User: The target is an HTH domain-containing protein from Enterobacterales, possibly just one domain of it: MASRRKSELEQMVIEVLKRSKEPLSLLKITEKIIEVAPSLLRGATPSNSLYSIIYKREKRREADGDAAVFLRLNKGRLVYYTLADKKK

The starting binder is a nanobody: QVQLQESGGGLVEAGGSLRLSCLGSGLFSRVYRVGWFRQAPGKEREFVASINTLVSFTNYADSVKGRFTISRDNAKNTVYLQMSSLKPEDTAVYYCAGELGVGRYVWGQGTQVTVSS

A model of the two together, with the target as the first chain:
């Protein structure tokens, strides 16, 4: 049950990033998911929960030899996300 | 503001197939997940299947995996439940429900499915 919700959450993150014209901070991604699917993100620290899910899913892909799905970009002290294959 | 209407129920022989439809109206765009539930006489309502309306994510009860397929047509505001290899124990009133928030659902009136042996 919990792992299926985490998979659904990741697919929602991917969809949010697909629809965005720019990389997004974790906070902004969290806000967009809460706006459309609030039951997927519960608790006091929803962006921390989202980070944990993204991190664990990428670690699983790395362990299985699969390509990364997300790209983390640093701009100064801020961290943004986009899709790894969202290139020219 | 959101209304759901099921259709497609009926009488079918064991081993047969049936497709249920759940038509949404009103502010259906606010529904991000639609589920099918069923209730047999004397039993509690149980989960059957669900589909996210924004991404291709589905979930099924173990008892229907491999026999039922949930799908959606967003242009028609409709969610389908394709039921195959039907068994007498699938006999129930089937309800669709749209999720609006944590633990908040909008329900249809239900459609009867009867599977004869």
């Amino acid at each position: 049950m919990a792992s299926r919700r985490k998979s659904e959450l990741e697919q929602m993150v991917i969809e949010v990033l697909k629809r965005s014209k720019e990389p997004l901070s974790l906070l902004k991604i969290t806000e967009k998911i809460i706006e459309v699917a609030p039951s997927l993100l519960r608790g006091a620290t929803p962006s921390n929960s989202l980070y944990s899910i993204i991190y664990k899913r990428e670690k699983r892909r790395e362990a299985d030899g699969d390509a990364a799905v997300f790209l983390r970009l640093n701009k100064g002290r801020l961290v943004y996300y986009t899709l790894a294959d969202k290139k020219k | 503001q959101v209304q759901l209407q099921e259709s497609g129920g009926g009488l079918v022989e064991a081993g047969g197939s049936l497709r249920l439809s759940c038509l949404g109206s009103g502010l259906f765009s606010r529904v991000y997940r639609v589920g099918w539930f069923r209730q047999a006489p004397g039993k509690e309502r149980e989960f059957v299947a669900s589909i996210n309306t924004l991404v291709s994510f589905t979930n099924y009860a173990d008892s229907v995996k491999g026999r039922f397929t949930i799908s959606r047509d967003n242009a028609k505001n409709t969610v389908y439940l394709q039921m195959s290899s039907l068994k007498p124990e699938d006999t129930a009133v089937y309800y669709c429900a749209g999720e609006l928030g944590v633990g908040r659902y909008v329900w249809g009136q239900g459609t009867q499915v009867t599977v004869s042996s």

Where do they meet?

Model: On a mostly helical face of the target, with both chains numbered sequentially rather than by an antibody scheme. The binder's CDR2 lies along the target's Arg4 to Glu15 stretch, while CDR1 and CDR3 reach the Val36 to Leu40 patch. The target's Glu8 takes a salt bridge from the binder's Arg33 and a hydrogen bond from its Asn52. All structures and binding outcomes here are computational estimates, and none has been measured.

User: With the starting design as the current lead, should F57I be considered a predicted gain in binding?

Model: No, it is predicted to lose binding heavily. The binder's Phe57, in CDR2, rests against the target's Arg4, Ser7, Glu8 and Gln11. With isoleucine, no reliable pose emerges. A branched side chain probably cannot cover that helix surface as a flat ring does.

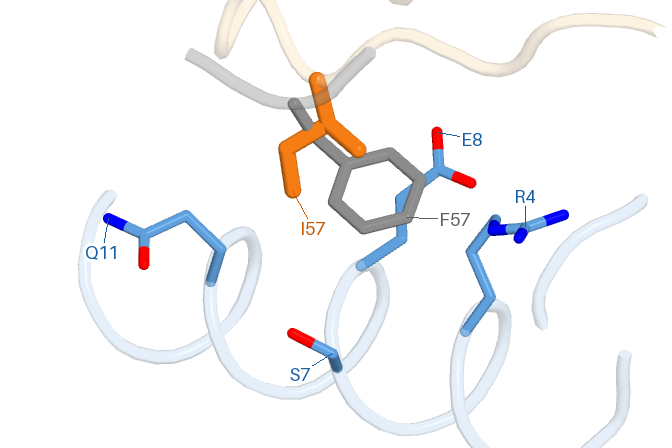
F57I beside target Arg4, Ser7, Glu8 and Gln11, with the old side chain gray, the new one orange and target residues blue. In every panel, a dashed line is a polar contact in that particular model; the text follows the consensus of the predictions, so the two can differ.

User: Is V55L expected to bind more tightly or more loosely than the current lead?

Model: Much more loosely, by prediction. Val55 in the binder's CDR2 nestles against the target's Gln11, Met12 and Glu15. Leucine is also hydrophobic but reaches farther, and the candidate has no dependable placement, suggesting limited room.

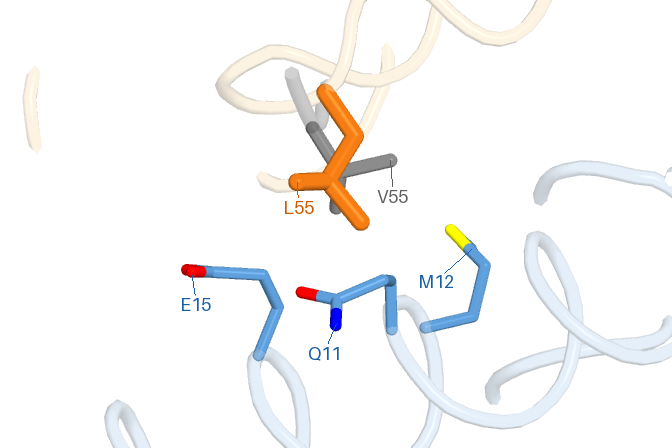
V55L with target Gln11, Met12 and Glu15.

User: Classify the predicted effect of N52F on binding as increased, decreased or unchanged.

Model: Sharply decreased. Phenylalanine cannot make the hydrogen bond that Asn52, in CDR2, donates to the target's Glu8, and it puts nonpolar bulk near a charge. The model finds no convincing complex.

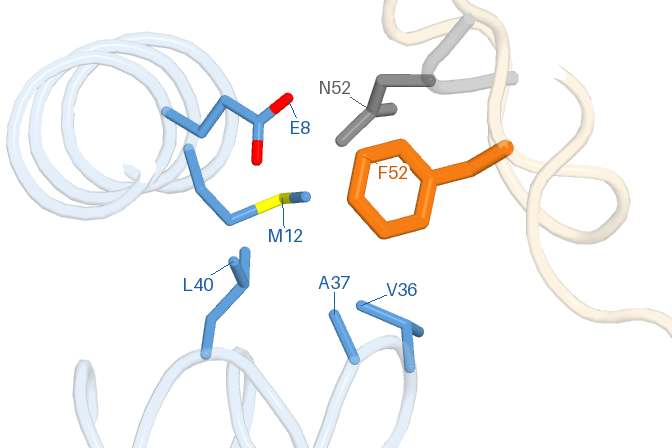
N52F with target Glu8, Met12, Val36, Ala37 and Leu40.

User: Does N52D count as a predicted gain?

Model: No, a large predicted loss, with the binding geometry unresolved. Aspartate keeps asparagine's shape but swaps a hydrogen-bond donor for a negative charge, which would likely repel the target's Glu8.

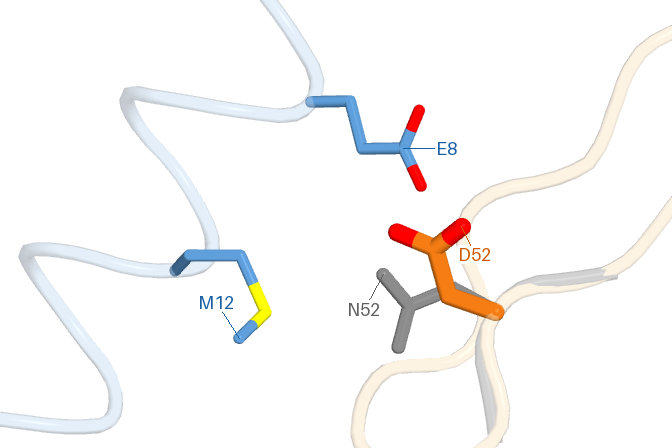
N52D laid onto the earlier design's pose, with target Glu8 and Met12.

User: Does V102D come out tighter or looser in the model?

Model: Neither; its predicted binding is about the same. The binder's Val102, in CDR3, leans on the target's Ser39, whereas aspartate makes no lasting contact. That touch seems dispensable, and the current lead stays.

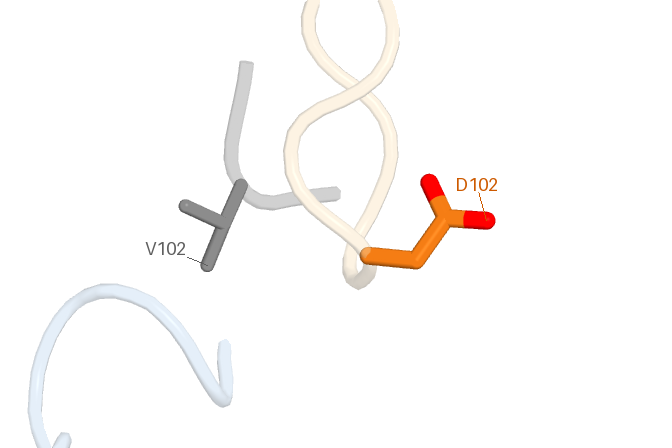
V102D, with the old binder laid onto the new pose and no target residue close enough to draw.

User: How would you classify the computed effect of V55Y?

Model: Binding is greatly decreased in the prediction. Tyrosine puts a large ring where valine fits against the target's Gln11, Met12 and Glu15. No trustworthy pose results, plausibly because of crowding.

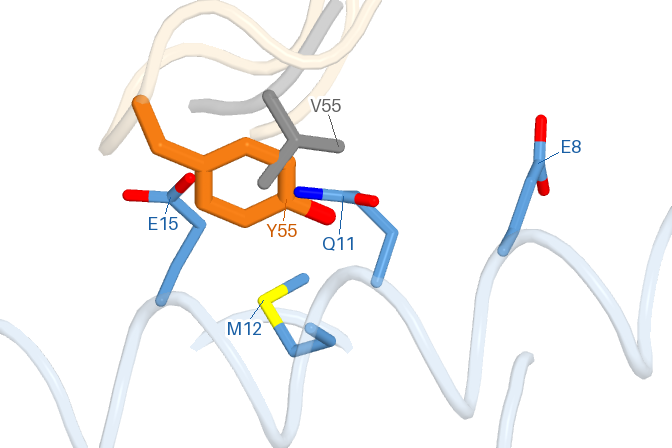
V55Y with target Glu8, Gln11, Met12 and Glu15.

User: Is V55F a gain-of-binding candidate in the predictions?

Model: No, predicted binding falls steeply. This ring also leaves the complex uncertain, so tyrosine's hydroxyl is unlikely to be the whole problem. Bulk against the target helix is the simpler inference.

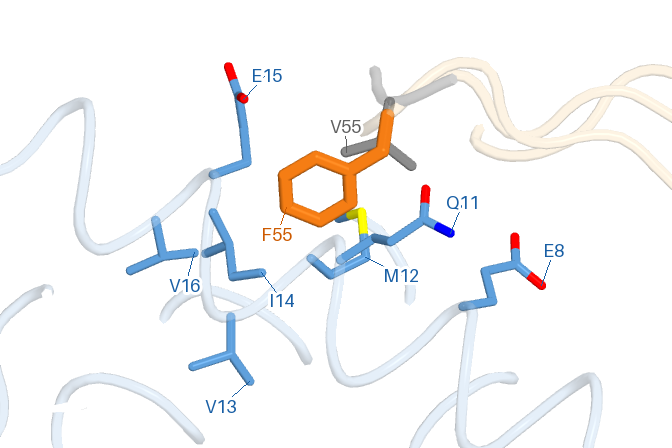
V55F laid onto the earlier design's pose, with target residues including Gln11, Met12 and Glu15.

User: Should N52I hold the target more tightly or more loosely?

Model: Far more loosely, as modelled. Isoleucine is near asparagine in size but offers the target's Glu8 no hydrogen bond. The candidate cannot be placed with confidence, which suggests that polarity matters here as well as size.

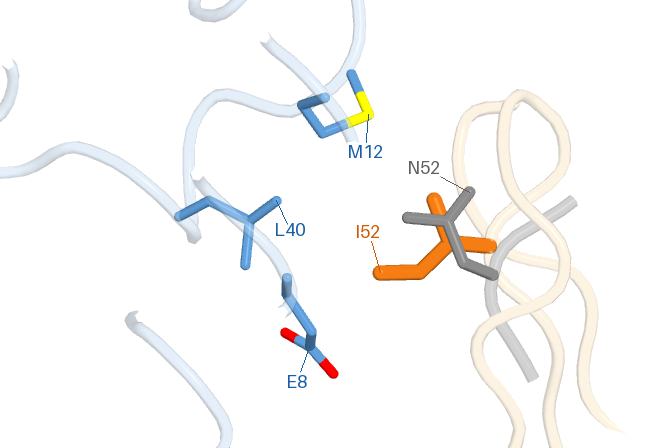
N52I with target Glu8, Met12 and Leu40.

User: Is predicted binding increased, decreased or unchanged by L100S?

Model: Essentially unchanged. Neither leucine nor serine at this CDR3 position touches the target consistently, so the switch to a small polar side chain has little to disturb. It is not carried forward.

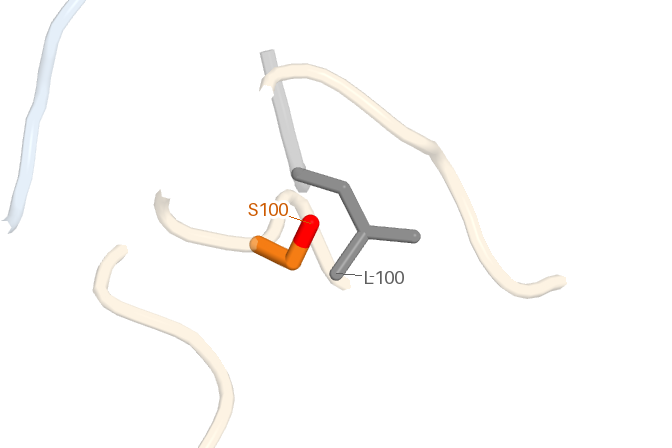
L100S, with no target residue near enough to draw.

User: Should V55R be considered a computed gain?

Model: No, it is a major predicted loss. Arginine could in principle pair with the target's Glu15, but no credible pose appears. Like the other larger replacements, it probably overfills the spot valine occupies.

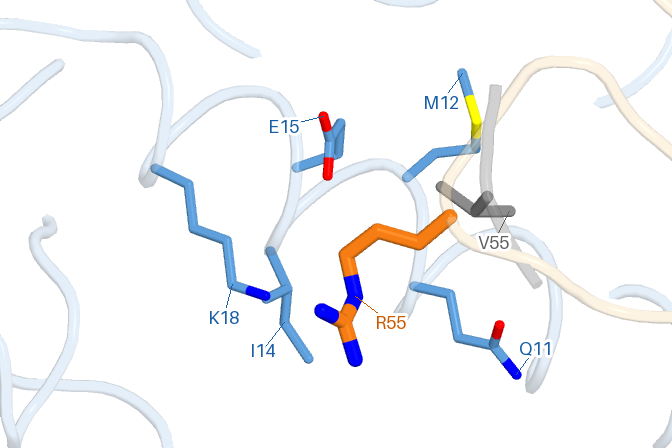
V55R laid onto the earlier design's pose, with target Gln11, Met12, Ile14, Glu15 and Lys18.

User: Is F57N predicted to be tighter or looser than the current lead?

Model: Much looser, and without a settled pose. Although the target's Arg4, Ser7, Glu8 and Gln11 are all polar, a small amide apparently cannot replace a ring lying across them.

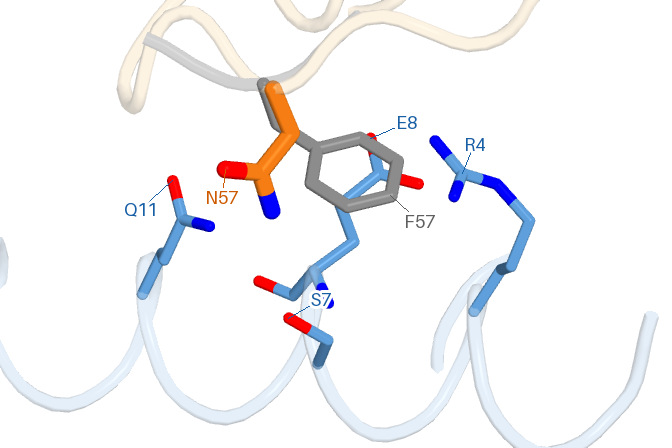
F57N laid onto the earlier design's pose, with target Arg4, Ser7, Glu8 and Gln11.

User: Classify the expected effect of Y32F.

Model: Predicted binding is increased, and this candidate becomes the current lead. The binder's Tyr32, in CDR1, packs against the target's Val36, Ala37 and Leu40 and hydrogen-bonds to Ser39. Phenylalanine keeps only Ala37 and Leu40, and the binder's Phe57 also loses touch with Gln11. These losses do not explain the gain, though a ring without a hydroxyl may better suit this largely nonpolar patch.

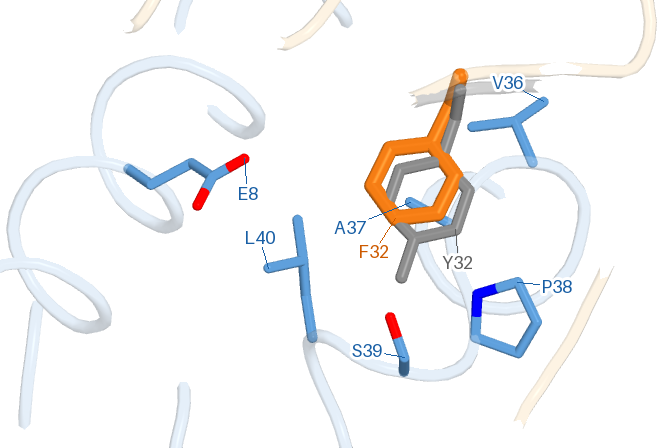
Y32F with target Glu8 and Val36 through Leu40.

User: On that Phe32 background, is R33N a predicted gain?

Model: No, computed binding drops drastically. Asparagine has neither the charge nor the reach for the salt bridge that Arg33, in CDR1, makes with the target's Glu8. The pose becomes unreliable, as might happen when an anchor is removed.

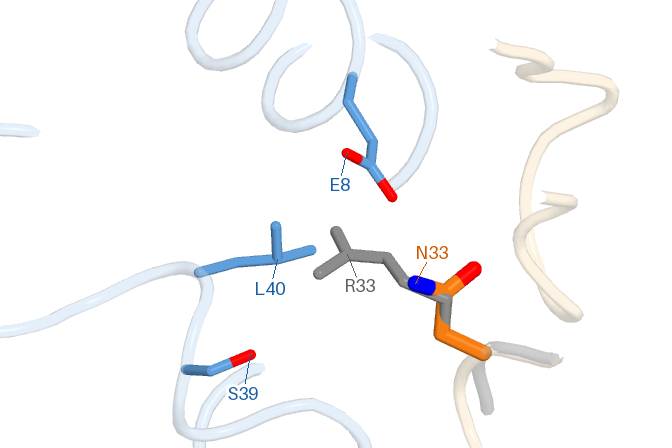
R33N laid onto the earlier design's pose, with target Glu8, Ser39 and Leu40.

User: Does the model have F57V binding more tightly or more loosely?

Model: More loosely, by prediction. In the current lead, Phe57 covers the target's Arg4, Ser7 and Glu8; valine reaches only Glu8. The binder's Thr58 also loses its backbone hydrogen bond to Arg4, so the ring may help hold its neighbor in place.

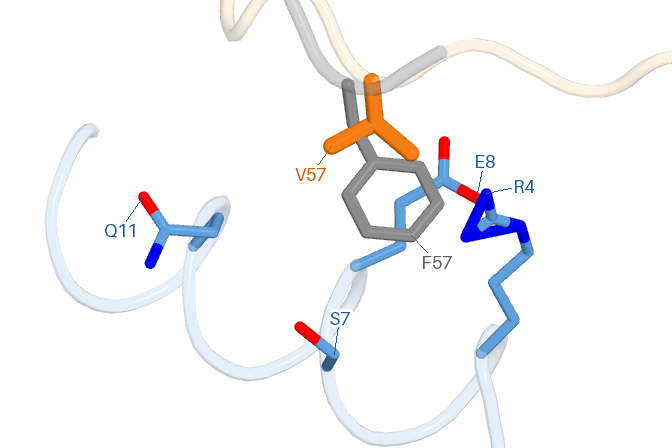
F57V with target Arg4, Ser7, Glu8 and Gln11.

User: Which way does F57G move predicted binding, if at all?

Model: Strongly down. Glycine removes the side chain that meets the target's Arg4, Ser7 and Glu8, and may loosen the loop too. No well-defined complex is found.

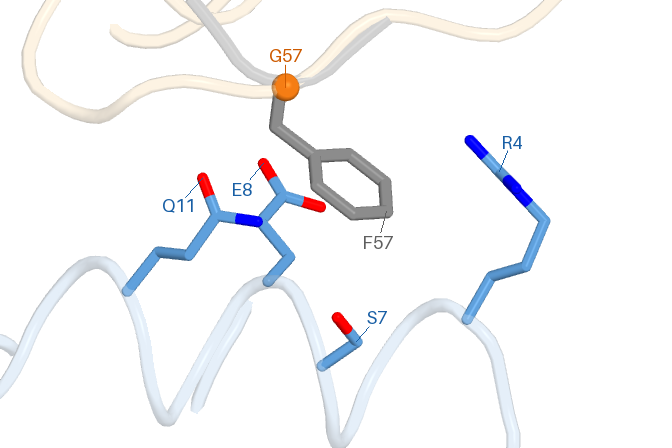
F57G laid onto the earlier design's pose, with target Arg4, Ser7, Glu8 and Gln11.

User: Is N52S expected to gain binding?

Model: No, it is expected to lose a great deal. Serine only grazes the target's Glu8, where asparagine makes a hydrogen bond, and the binder's Phe32 slips off Leu40. Serine can donate a hydrogen bond but is probably too short here.

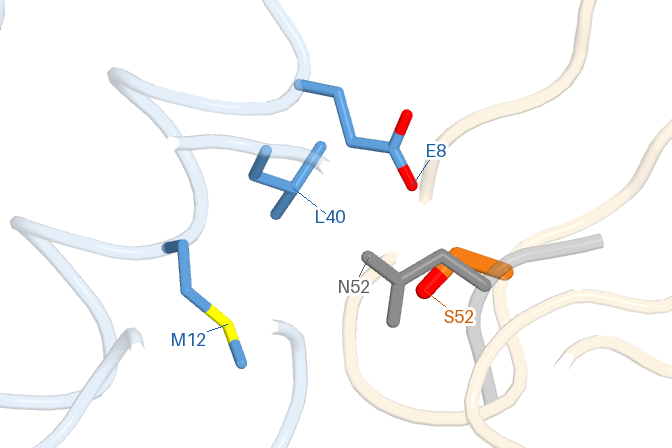
N52S with target Glu8, Met12 and Leu40.

User: Is F57Y tighter or looser in the prediction?

Model: Neither; it is predicted to bind about as well. Tyrosine preserves the ring's contacts with the target's Arg4, Ser7 and Glu8 and adds a hydrogen bond to the Arg4 backbone. That bond brings no evident benefit, perhaps because it merely replaces one to water. The current lead keeps Phe57.

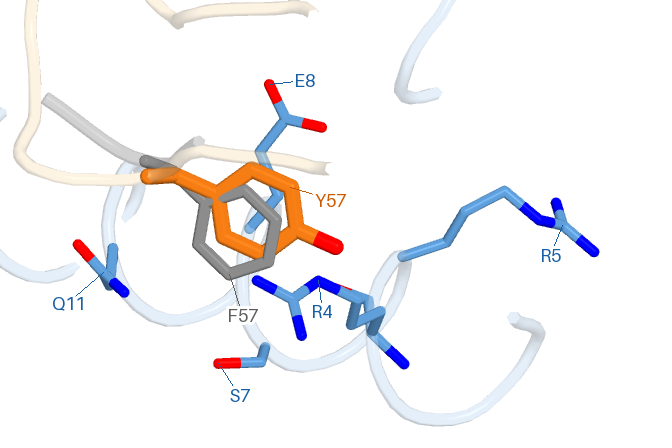
F57Y with target Arg4, Arg5, Ser7, Glu8 and Gln11.

User: Classify the modelled effect of L54W on binding.

Model: Greatly increased in the prediction, making this the current lead. Leu54, in the binder's CDR2, touches the target's Met12 and Val36. Tryptophan keeps both and extends to Glu15 and Arg19, while the binder's Phe32 regains Val36. The broad indole probably covers nonpolar surface that leucine leaves open, including the carbon stems of those charged side chains.

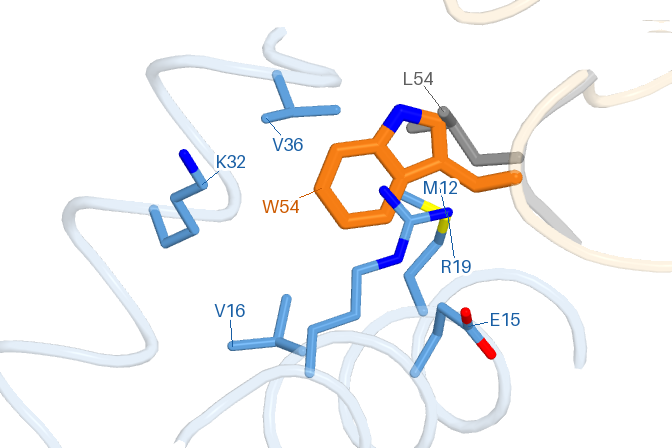
L54W with target Met12, Glu15, Val16, Arg19, Lys32 and Val36.

User: With Phe32 and Trp54 in place, should F57T be considered a predicted gain?

Model: No, it is a large predicted loss. Threonine retains the target's Glu8 but gives up Arg4 and Ser7, and the backbone hydrogen bond from the binder's Thr58 to Arg4 disappears. Valine shows the same pattern, again pointing to the missing ring.

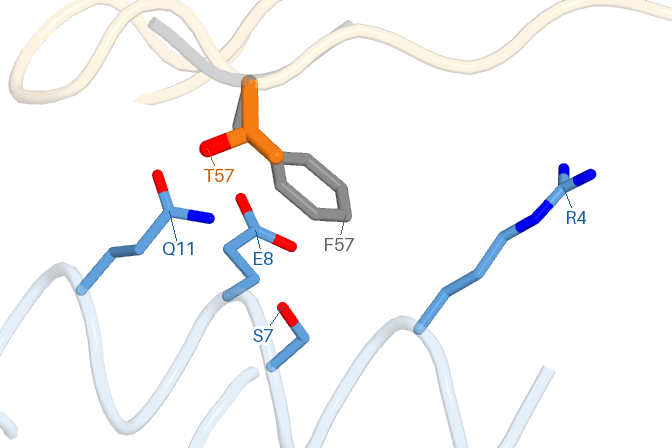
F57T with target Arg4, Ser7, Glu8 and Gln11.

User: Which design is best overall?

Model: Y32F/L54W, predicted to bind far better than the starting design, with moderate confidence in its modelled interface.

Its sequence is: QVQLQESGGGLVEAGGSLRLSCLGSGLFSRVFRVGWFRQAPGKEREFVASINTWVSFTNYADSVKGRFTISRDNAKNTVYLQMSSLKPEDTAVYYCAGELGVGRYVWGQGTQVTVSS

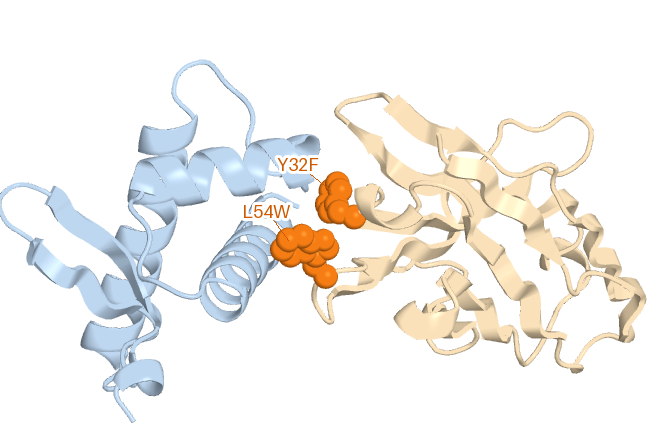
The final complex, with the target pale blue, the binder pale orange and the side chains that differ from the start as orange spheres.

User: What does this target want from a binder?

Model: The predictions favor aromatic rings at three binder positions: tryptophan at 54 across the target's Met12, Glu15, Arg19 and Val36; phenylalanine at 32 on Val36, Ala37 and Leu40; and phenylalanine or tyrosine at 57 over Arg4, Ser7 and Glu8. They also favor keeping both partners of the target's Glu8, the binder's Arg33 and Asn52, along with a compact valine at 55.

The binder's Thr58 and Asn59 hydrogen-bond to the target's Arg4, and its Glu99 to Ser39, but no substitution tests those positions. Binder positions 100 and 102 tolerate the one change tried at each.

The predictions argue against enlarging Val55, removing the ring at 57, giving up the salt bridge at 33, or putting an acidic, hydrophobic or shorter side chain at 52.